A phenylalanine on a loop is the most distinctive residue at this site on a JAB domain-containing protein from a Gemmataceae bacterium. A leucine lies further along the same loop, with acidic side chains nearby. The binder was a nanobody. Its structures and the effect of each swap were computed, by comparing predicted interfaces, and never measured.

Target sequence: MSLLDDQIIRSSLLQAWAESKPGTFEAHEEGGFILRDTDGALRVERWPRGGQNEIFVPLHPGGKRGDATIVATFHTHPNVGPDFQQEPSLTDIRAVRDDAELSHAEFEGEYVISHEQVYRIETDGRVRTIGETKTVLKID

Starting nanobody: QVQLQESGGGLVQAGGSLRLSCAASGNTSSIYSMGWYRQAPGKEREFVAGILSGGTFYADSVKGRFTISRDNAKNTVYLQMNSLKPEDTAVYYCAARLSRFAAGYWGQGTQVTVSS

Backbone model:
Amino acid sequence: MSLLDDQIIRSSLLQAWAESKPGTFEAHEEGGFILRDTDGALRVERWPRGGQNEIFVPLHPGGKRGDATIVATFHTHPNVGPDFQQEPSLTDIRAVRDDAELSHAEFEGEYVISHEQVYRIETDGRVRTIGETKTVLKID
Amino acid sequence: QVQLQESGGGLVQAGGSLRLSCAASGNTSSIYSMGWYRQAPGKEREFVAGILSGGTFYADSVKGRFTISRDNAKNTVYLQMNSLKPEDTAVYYCAARLSRFAAGYWGQGTQVTVSS
Repeated sequence: MSLLDDQIIRSSLLQAWAESKPGTFEAHEEGGFILRDTDGALRVERWPRGGQNEIFVPLHPGGKRGDATIVATFHTHPNVGPDFQQEPSLTDIRAVRDDAELSHAEFEGEYVISHEQVYRIETDGRVRTIGETKTVLKID
Repeated sequence: QVQLQESGGGLVQAGGSLRLSCAASGNTSSIYSMGWYRQAPGKEREFVAGILSGGTFYADSVKGRFTISRDNAKNTVYLQMNSLKPEDTAVYYCAARLSRFAAGYWGQGTQVTVSS
């Protein structure tokens, strides 16, 4: 099923969303790799705390982190107001579509978590709406 | 193409400081990000610090001790390493990327050895 049906992945994304301090003056991007270990177990490896509009992604040669395969990435869009876009930006889309390190068959794309919707940038650059953030991340 | 040249490594006592430099040449106007990575013997290469146009980023293990900075006029990135510990001993590599997820251009590495 979807990676977001896995409780460990969903909880990790919810934690990253909370840490990004959505809707506040301190809002900042958070993100990470969604990894599959060699035994099939899923986990999240977080990236460094981002800035207001940007995030640094560590190098990941061969689409891997150690022996684990990168099966997706994610980051948050926690800011609000007219200067901030909830949907994935063109820069986000190009980063996913054009990345030679993330062209392997197991890579599903990048999840973008926003206030209202969770999006996925597909490997071909199409953007799909996965669902309402409350529903997808099981927020009460 | 981008070429990177590290310098400034060496032997230092625990608690000491070193400053690493990474000079970029070639198509430097296309660089999206630069960063420092390190590899200790028998371990995988790990992220240390990175710099984008809007800010600086650090691994938790070095936060508060290491500072990355850039001199745009010289196309050079620095890593100021303070309060060094023996576990900081590694080959330090400079890397540059042309986009967020692109494969990196790597320098040759510079050895940092921290004695206890």

Numbering runs sequentially along each chain rather than by an antibody scheme. In the starting model, the nanobody's CDR2 and neighbouring framework covered the target's E54–L59 stretch, while CDR3 reached from that loop to the helix bearing the target's D92 and A95. Each variant was made from the working design, the best so far, and compared with it.

## Variant 1: R97V and F101V

In CDR3, R97 hydrogen-bonded to the target's V57 backbone and H60 and lay against L59. F101 sat among the target's W47, V57, H60, T73, A95, D99 and L102. Predicted binding by the double variant trailed that of the working design by far. No reliable pose emerged. Valine lacks both arginine's hydrogen-bonding tip and phenylalanine's bulk, so either swap could have been responsible.

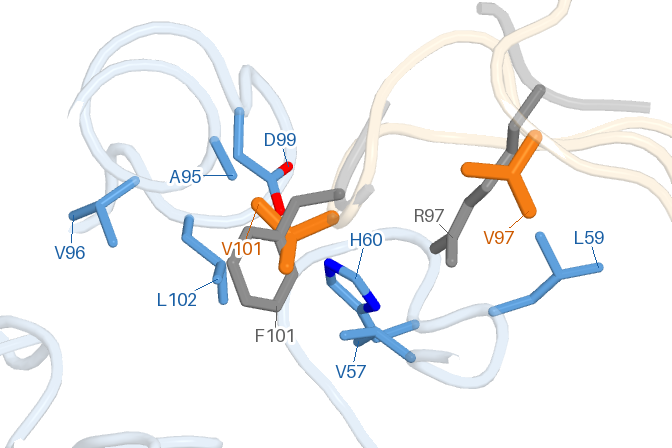
R97V and F101V near the target's V57, L59, H60 and L102, with old side chains gray, new ones orange and target residues blue. Here and below, any dashes link polar atoms that lie close in one sampled model; the text follows the consensus of the predictions, so the two can differ.

## Variant 2: G104T

The nanobody's G104, in CDR3, only grazed the target's L59. The prediction flagged G104T for a possible loss of affinity. The model could not place the variant with confidence. Threonine may have crowded L59 or restricted a backbone that needed glycine's freedom.

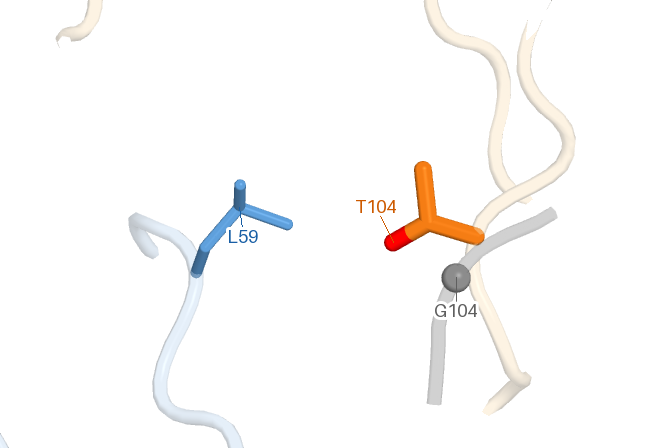
G104T beside the target's L59.

## Variant 3: A103I

A103, also in CDR3, rested against the target's E101. Variant A103I behaved as a compromised binder in the model. Its placement was uncertain, but a larger, branched hydrocarbon plausibly made a poor neighbour for a carboxylate.

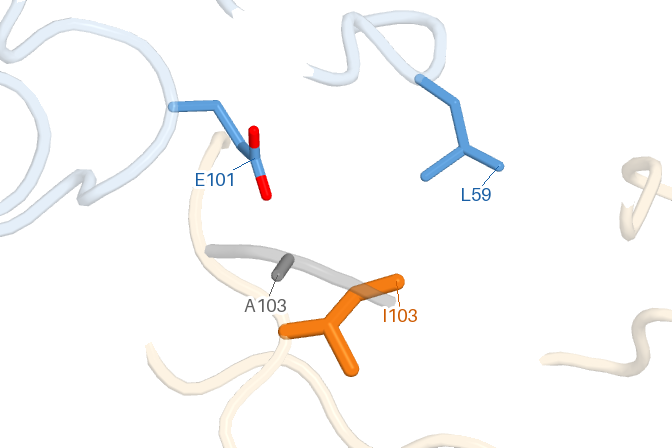
A103I with the target's L59 and E101.

## Variant 4: L52Y and R100V

L52 in CDR2 touched the target's E54 and F56. R100 in CDR3 lay along the target's V57 and A95 and formed salt bridges with D92 and E110. Computed binding fell far behind that of the working design. No dependable pose was found. Losing the positive charge was a likely cause, although tyrosine's bulk may also have mattered.

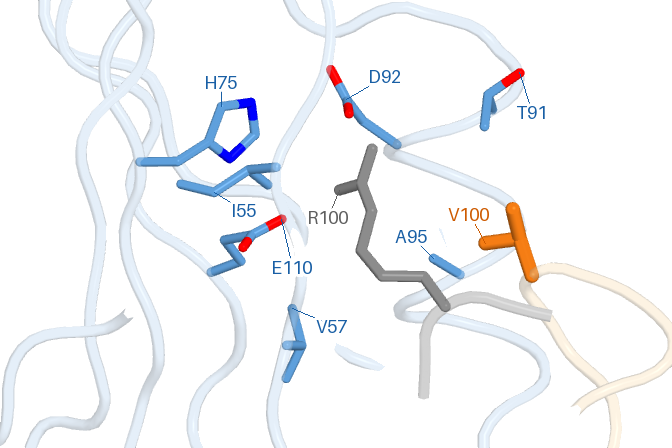
R100V, laid onto the earlier design's pose, with the target's V57, D92, A95 and E110.

## Variant 5: G50T, G55L and R100F

In CDR2, G50 brushed the target's F56, and the backbone of G55 hydrogen-bonded to E54. R100 paired with the target's D92 and E110. These swaps were flagged for a large predicted loss of affinity. The complex had no trustworthy arrangement. Phenylalanine could not replace the salt bridges, and filling the glycine positions may have added strain.

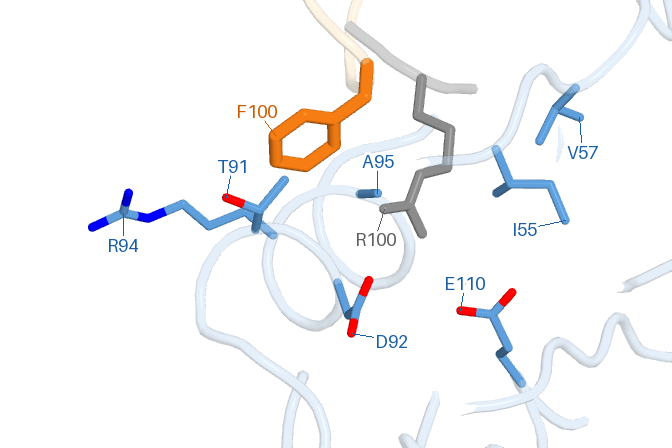
R100F, laid onto the earlier design's pose, near the target's V57, D92, A95 and E110.

## Variant 6: A95W

The nanobody's own A95, at the base of CDR3, touched the target's L59. Variant A95W was modelled as a severely compromised binder. It did not dock convincingly. The nanobody's Y37, R97 and W106 already surrounded L59, probably leaving no room for an indole ring.

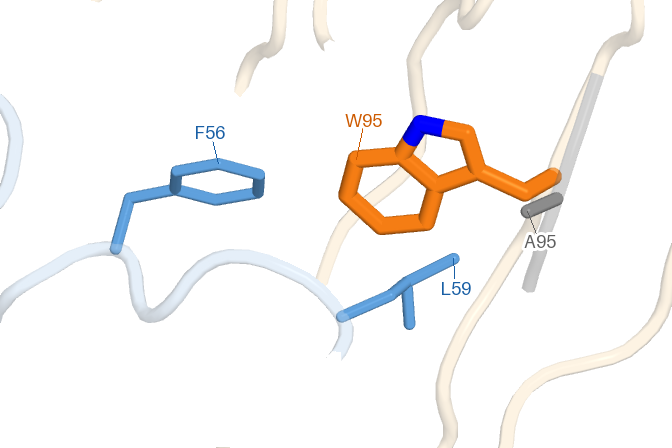
The nanobody's A95W with the target's F56 and L59.

## Variant 7: G50A and R100K

The nanobody's G50 scarcely reached the target's F56, while R100 bridged D92 and E110. Predicted binding surpassed that of the working design, and both swaps were carried forward.

K100 kept the salt bridges and the packing against the target's V57 and A95, suggesting that lysine suited this acidic spot. A50 now pressed on F56. The nanobody's Y32 and S53 gained hydrogen bonds to the target's I55 backbone and E54, respectively, and F101 reached E110. However, its S33 left F56, F47 left P48, and Y37 lost its hydrogen bond to the L59 backbone. This comparison could not apportion credit between the swaps.

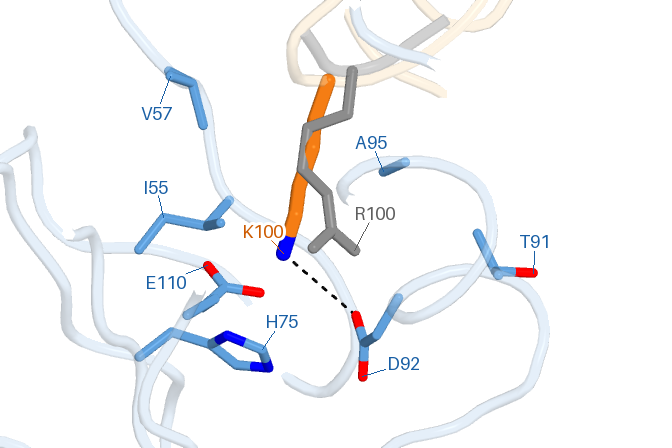
R100K with the target's V57, D92, A95 and E110.

## Variant 8: F57M and R97T

F57 in CDR2 lay against the target's F56, and R97 held the target's V57 backbone and touched L59. The prediction flagged a possible steep drop in affinity. No pose could be trusted. Methionine gave up contact between aromatic rings, and threonine was probably too short for arginine's hydrogen bond, but their effects were not separated.

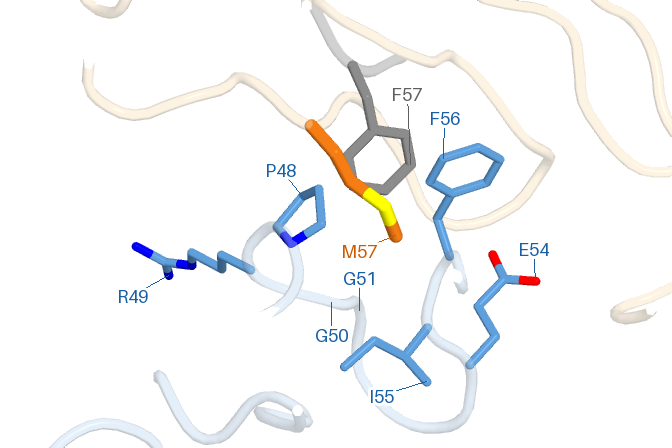
F57M beside the target's P48–G51 and E54–F56 stretches.

## Variant 9: A50S and F101N

A50 touched the target's F56, while F101 filled the pocket lined by the target's W47, V57, A95, V96 and L102. This variant behaved as a much poorer binder in the calculation. Its position remained unresolved. Asparagine, like valine earlier, probably underfilled a largely nonpolar pocket, though serine's share was unknown.

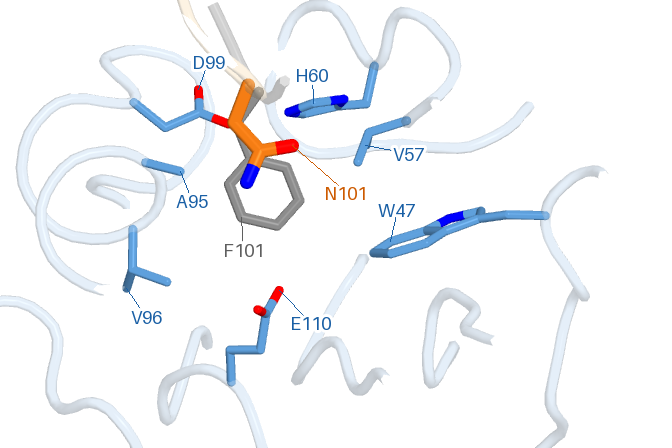
F101N among the target's W47, V57, H60, A95 and V96.

## Variant 10: L52F, G54H and K100Q

In CDR2, L52 touched the target's E54, and the backbone of G54 hydrogen-bonded to it. K100 paired with the target's D92 and E110. Binding was predicted to trail that of the working design widely. The model settled on no firm arrangement. Glutamine offered similar length without the charge, again implicating the salt bridges, although the new CDR2 rings could have contributed.

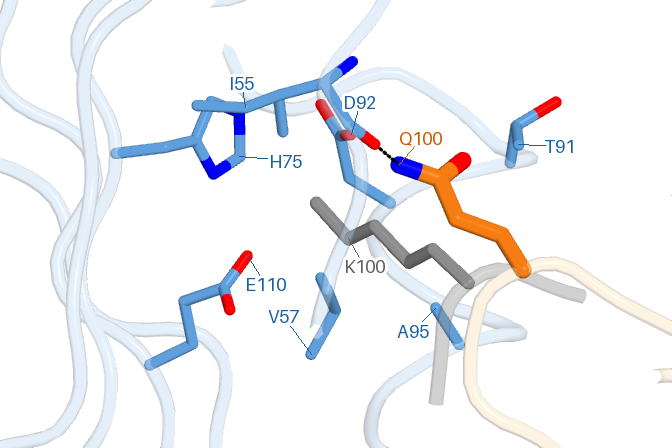
K100Q with the target's V57, D92, A95 and E110.

## Variant 11: M34T

M34 in CDR1 had no persistent contact with the target. The swap was flagged as probably leaving predicted affinity about the same, and it was not kept. T34 also stayed clear of the target, which may explain the indifference.

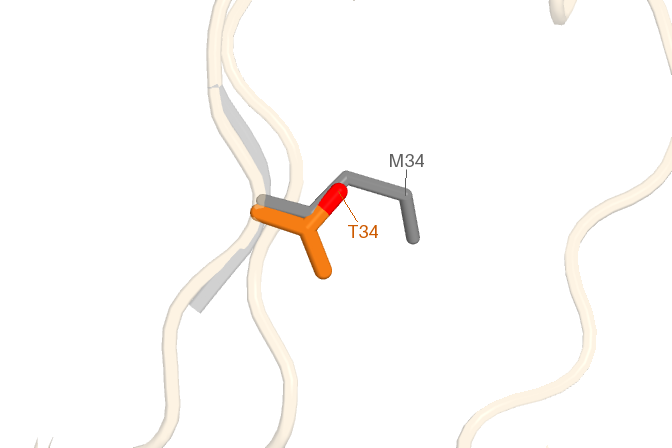
M34T, with no target residue close enough to be drawn.

## Variant 12: L52F, S53P and R97E

In CDR2, L52 touched the target's E54 and S53 hydrogen-bonded to it. R97 bonded to the target's V57 backbone and lay against L59. The variant was predicted to be a badly compromised binder. No credible pose resulted. Proline removed a hydroxyl, phenylalanine added bulk, and glutamate could not donate arginine's hydrogen bond; any of these might have accounted for the loss.

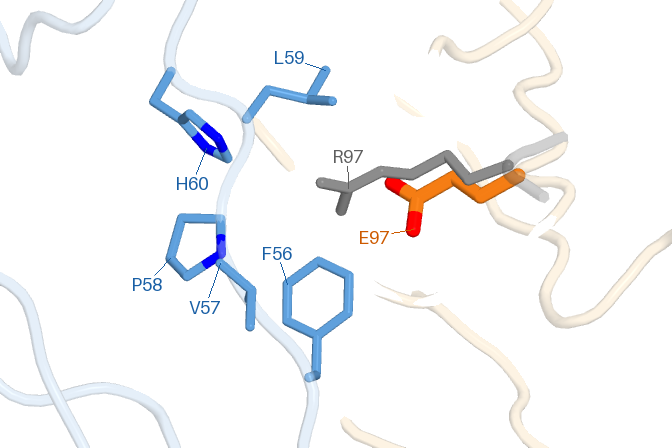
R97E, laid onto the earlier design's pose, along the target's F56–H60 stretch.

## Variant 13: M34T, G54D and S99G

Neither M34 nor the CDR3 residue S99 steadily touched the target, while the backbone of G54 bonded to the target's E54. Computed binding exceeded that of the working design, and all three swaps were retained.

T34 and G99 made no lasting contacts. D54 kept the backbone bond but brought a like charge close to E54. The nanobody's Y32 lost its bond to the target's I55, and F101 left E110. These contacts did not explain the gain. Since M34T alone had changed little, altered loop shape from the other swaps was one possibility.

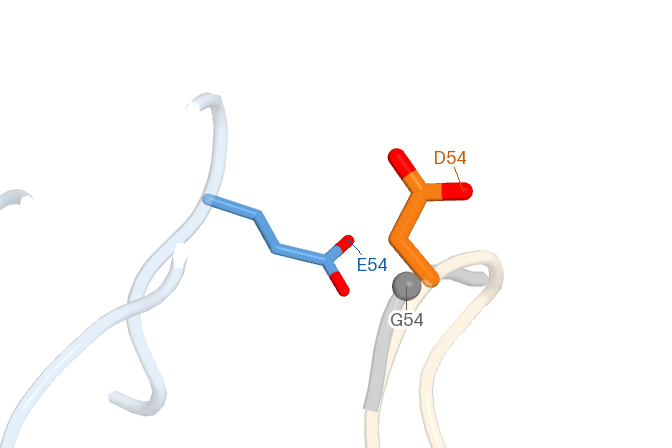
The nanobody's G54D beside the target's E54.

## Variant 14: A50G

The nanobody's A50 rested on the target's F56, and this swap restored the original glycine. The prediction flagged a large possible gain in affinity, and the variant became the working design.

G50 hardly touched F56, but the nanobody's S33 regained F56, F47 regained P48, and Y37 again hydrogen-bonded to the L59 backbone. Its S53 lost the bond to E54, and F101 left H60. The recovered contacts were those lost in variant 7, suggesting that alanine's methyl had held the target loop away and that lysine had supplied that earlier gain.

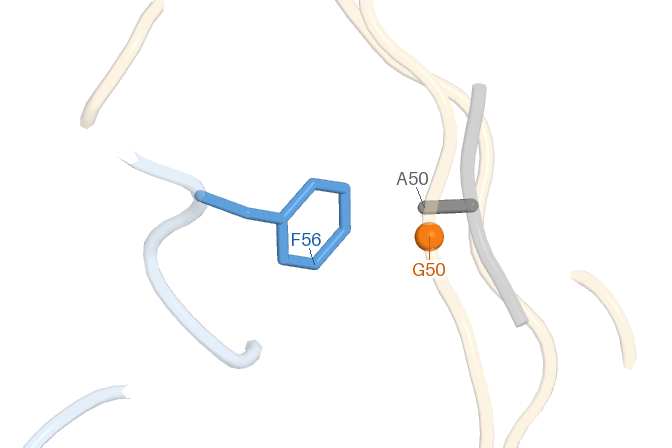
A50G beside the target's F56.

## Variant 15: G55M

The backbone of the nanobody's G55 hydrogen-bonded to the target's E54. Variant G55M behaved as a weaker binder in the model and was set aside. M55 touched the target's G51 and E54 but lost the backbone bond. The nanobody's S53 regained its bond to E54, while F57 lost contact with that residue. The new packing apparently did not repay disturbing the glycine turn.

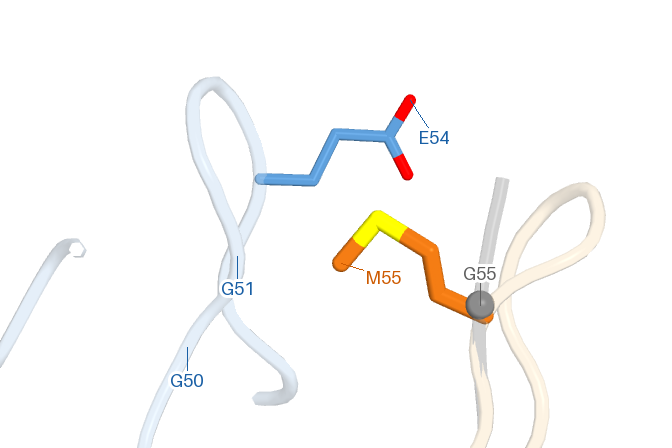
G55M with the target's G50, G51 and E54.

## The resulting design

The best design was variant 14, carrying M34T, G54D, S99G and R100K relative to the start. Its predicted binding was far better than the starting nanobody's, and its interface was modelled with confidence.

Final nanobody: QVQLQESGGGLVQAGGSLRLSCAASGNTSSIYSTGWYRQAPGKEREFVAGILSDGTFYADSVKGRFTISRDNAKNTVYLQMNSLKPEDTAVYYCAARLGKFAAGYWGQGTQVTVSS

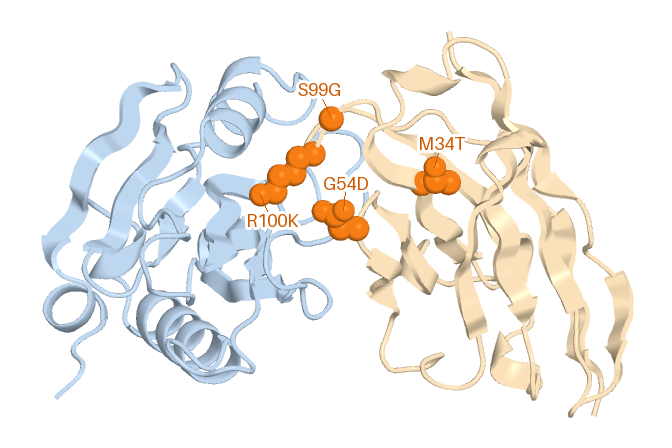
The whole final complex, with the target pale blue, the nanobody pale orange and side chains that differ from the start as orange spheres.

## What the target wants

The predictions favored a positive charge at nanobody position 100, probably lysine, for the target's D92 and E110; a large aromatic at 101 for the pocket around W47, V57 and L102; and arginine at 97 for the V57 backbone and H60. Replacements lacking these features always accompanied large predicted losses, though never as single swaps.

Along the target loop, the favored design set the nanobody's S33, F47, L52 and F57 around F56, with Y37 and W106 against L59. Single swaps argued for leaving space there and beside it: glycine at nanobody positions 50, 55 and 104, and alanine at 95 and 103. The predictions disfavored added bulk at these positions, where even a methyl group that made a contact of its own could cost better ones nearby.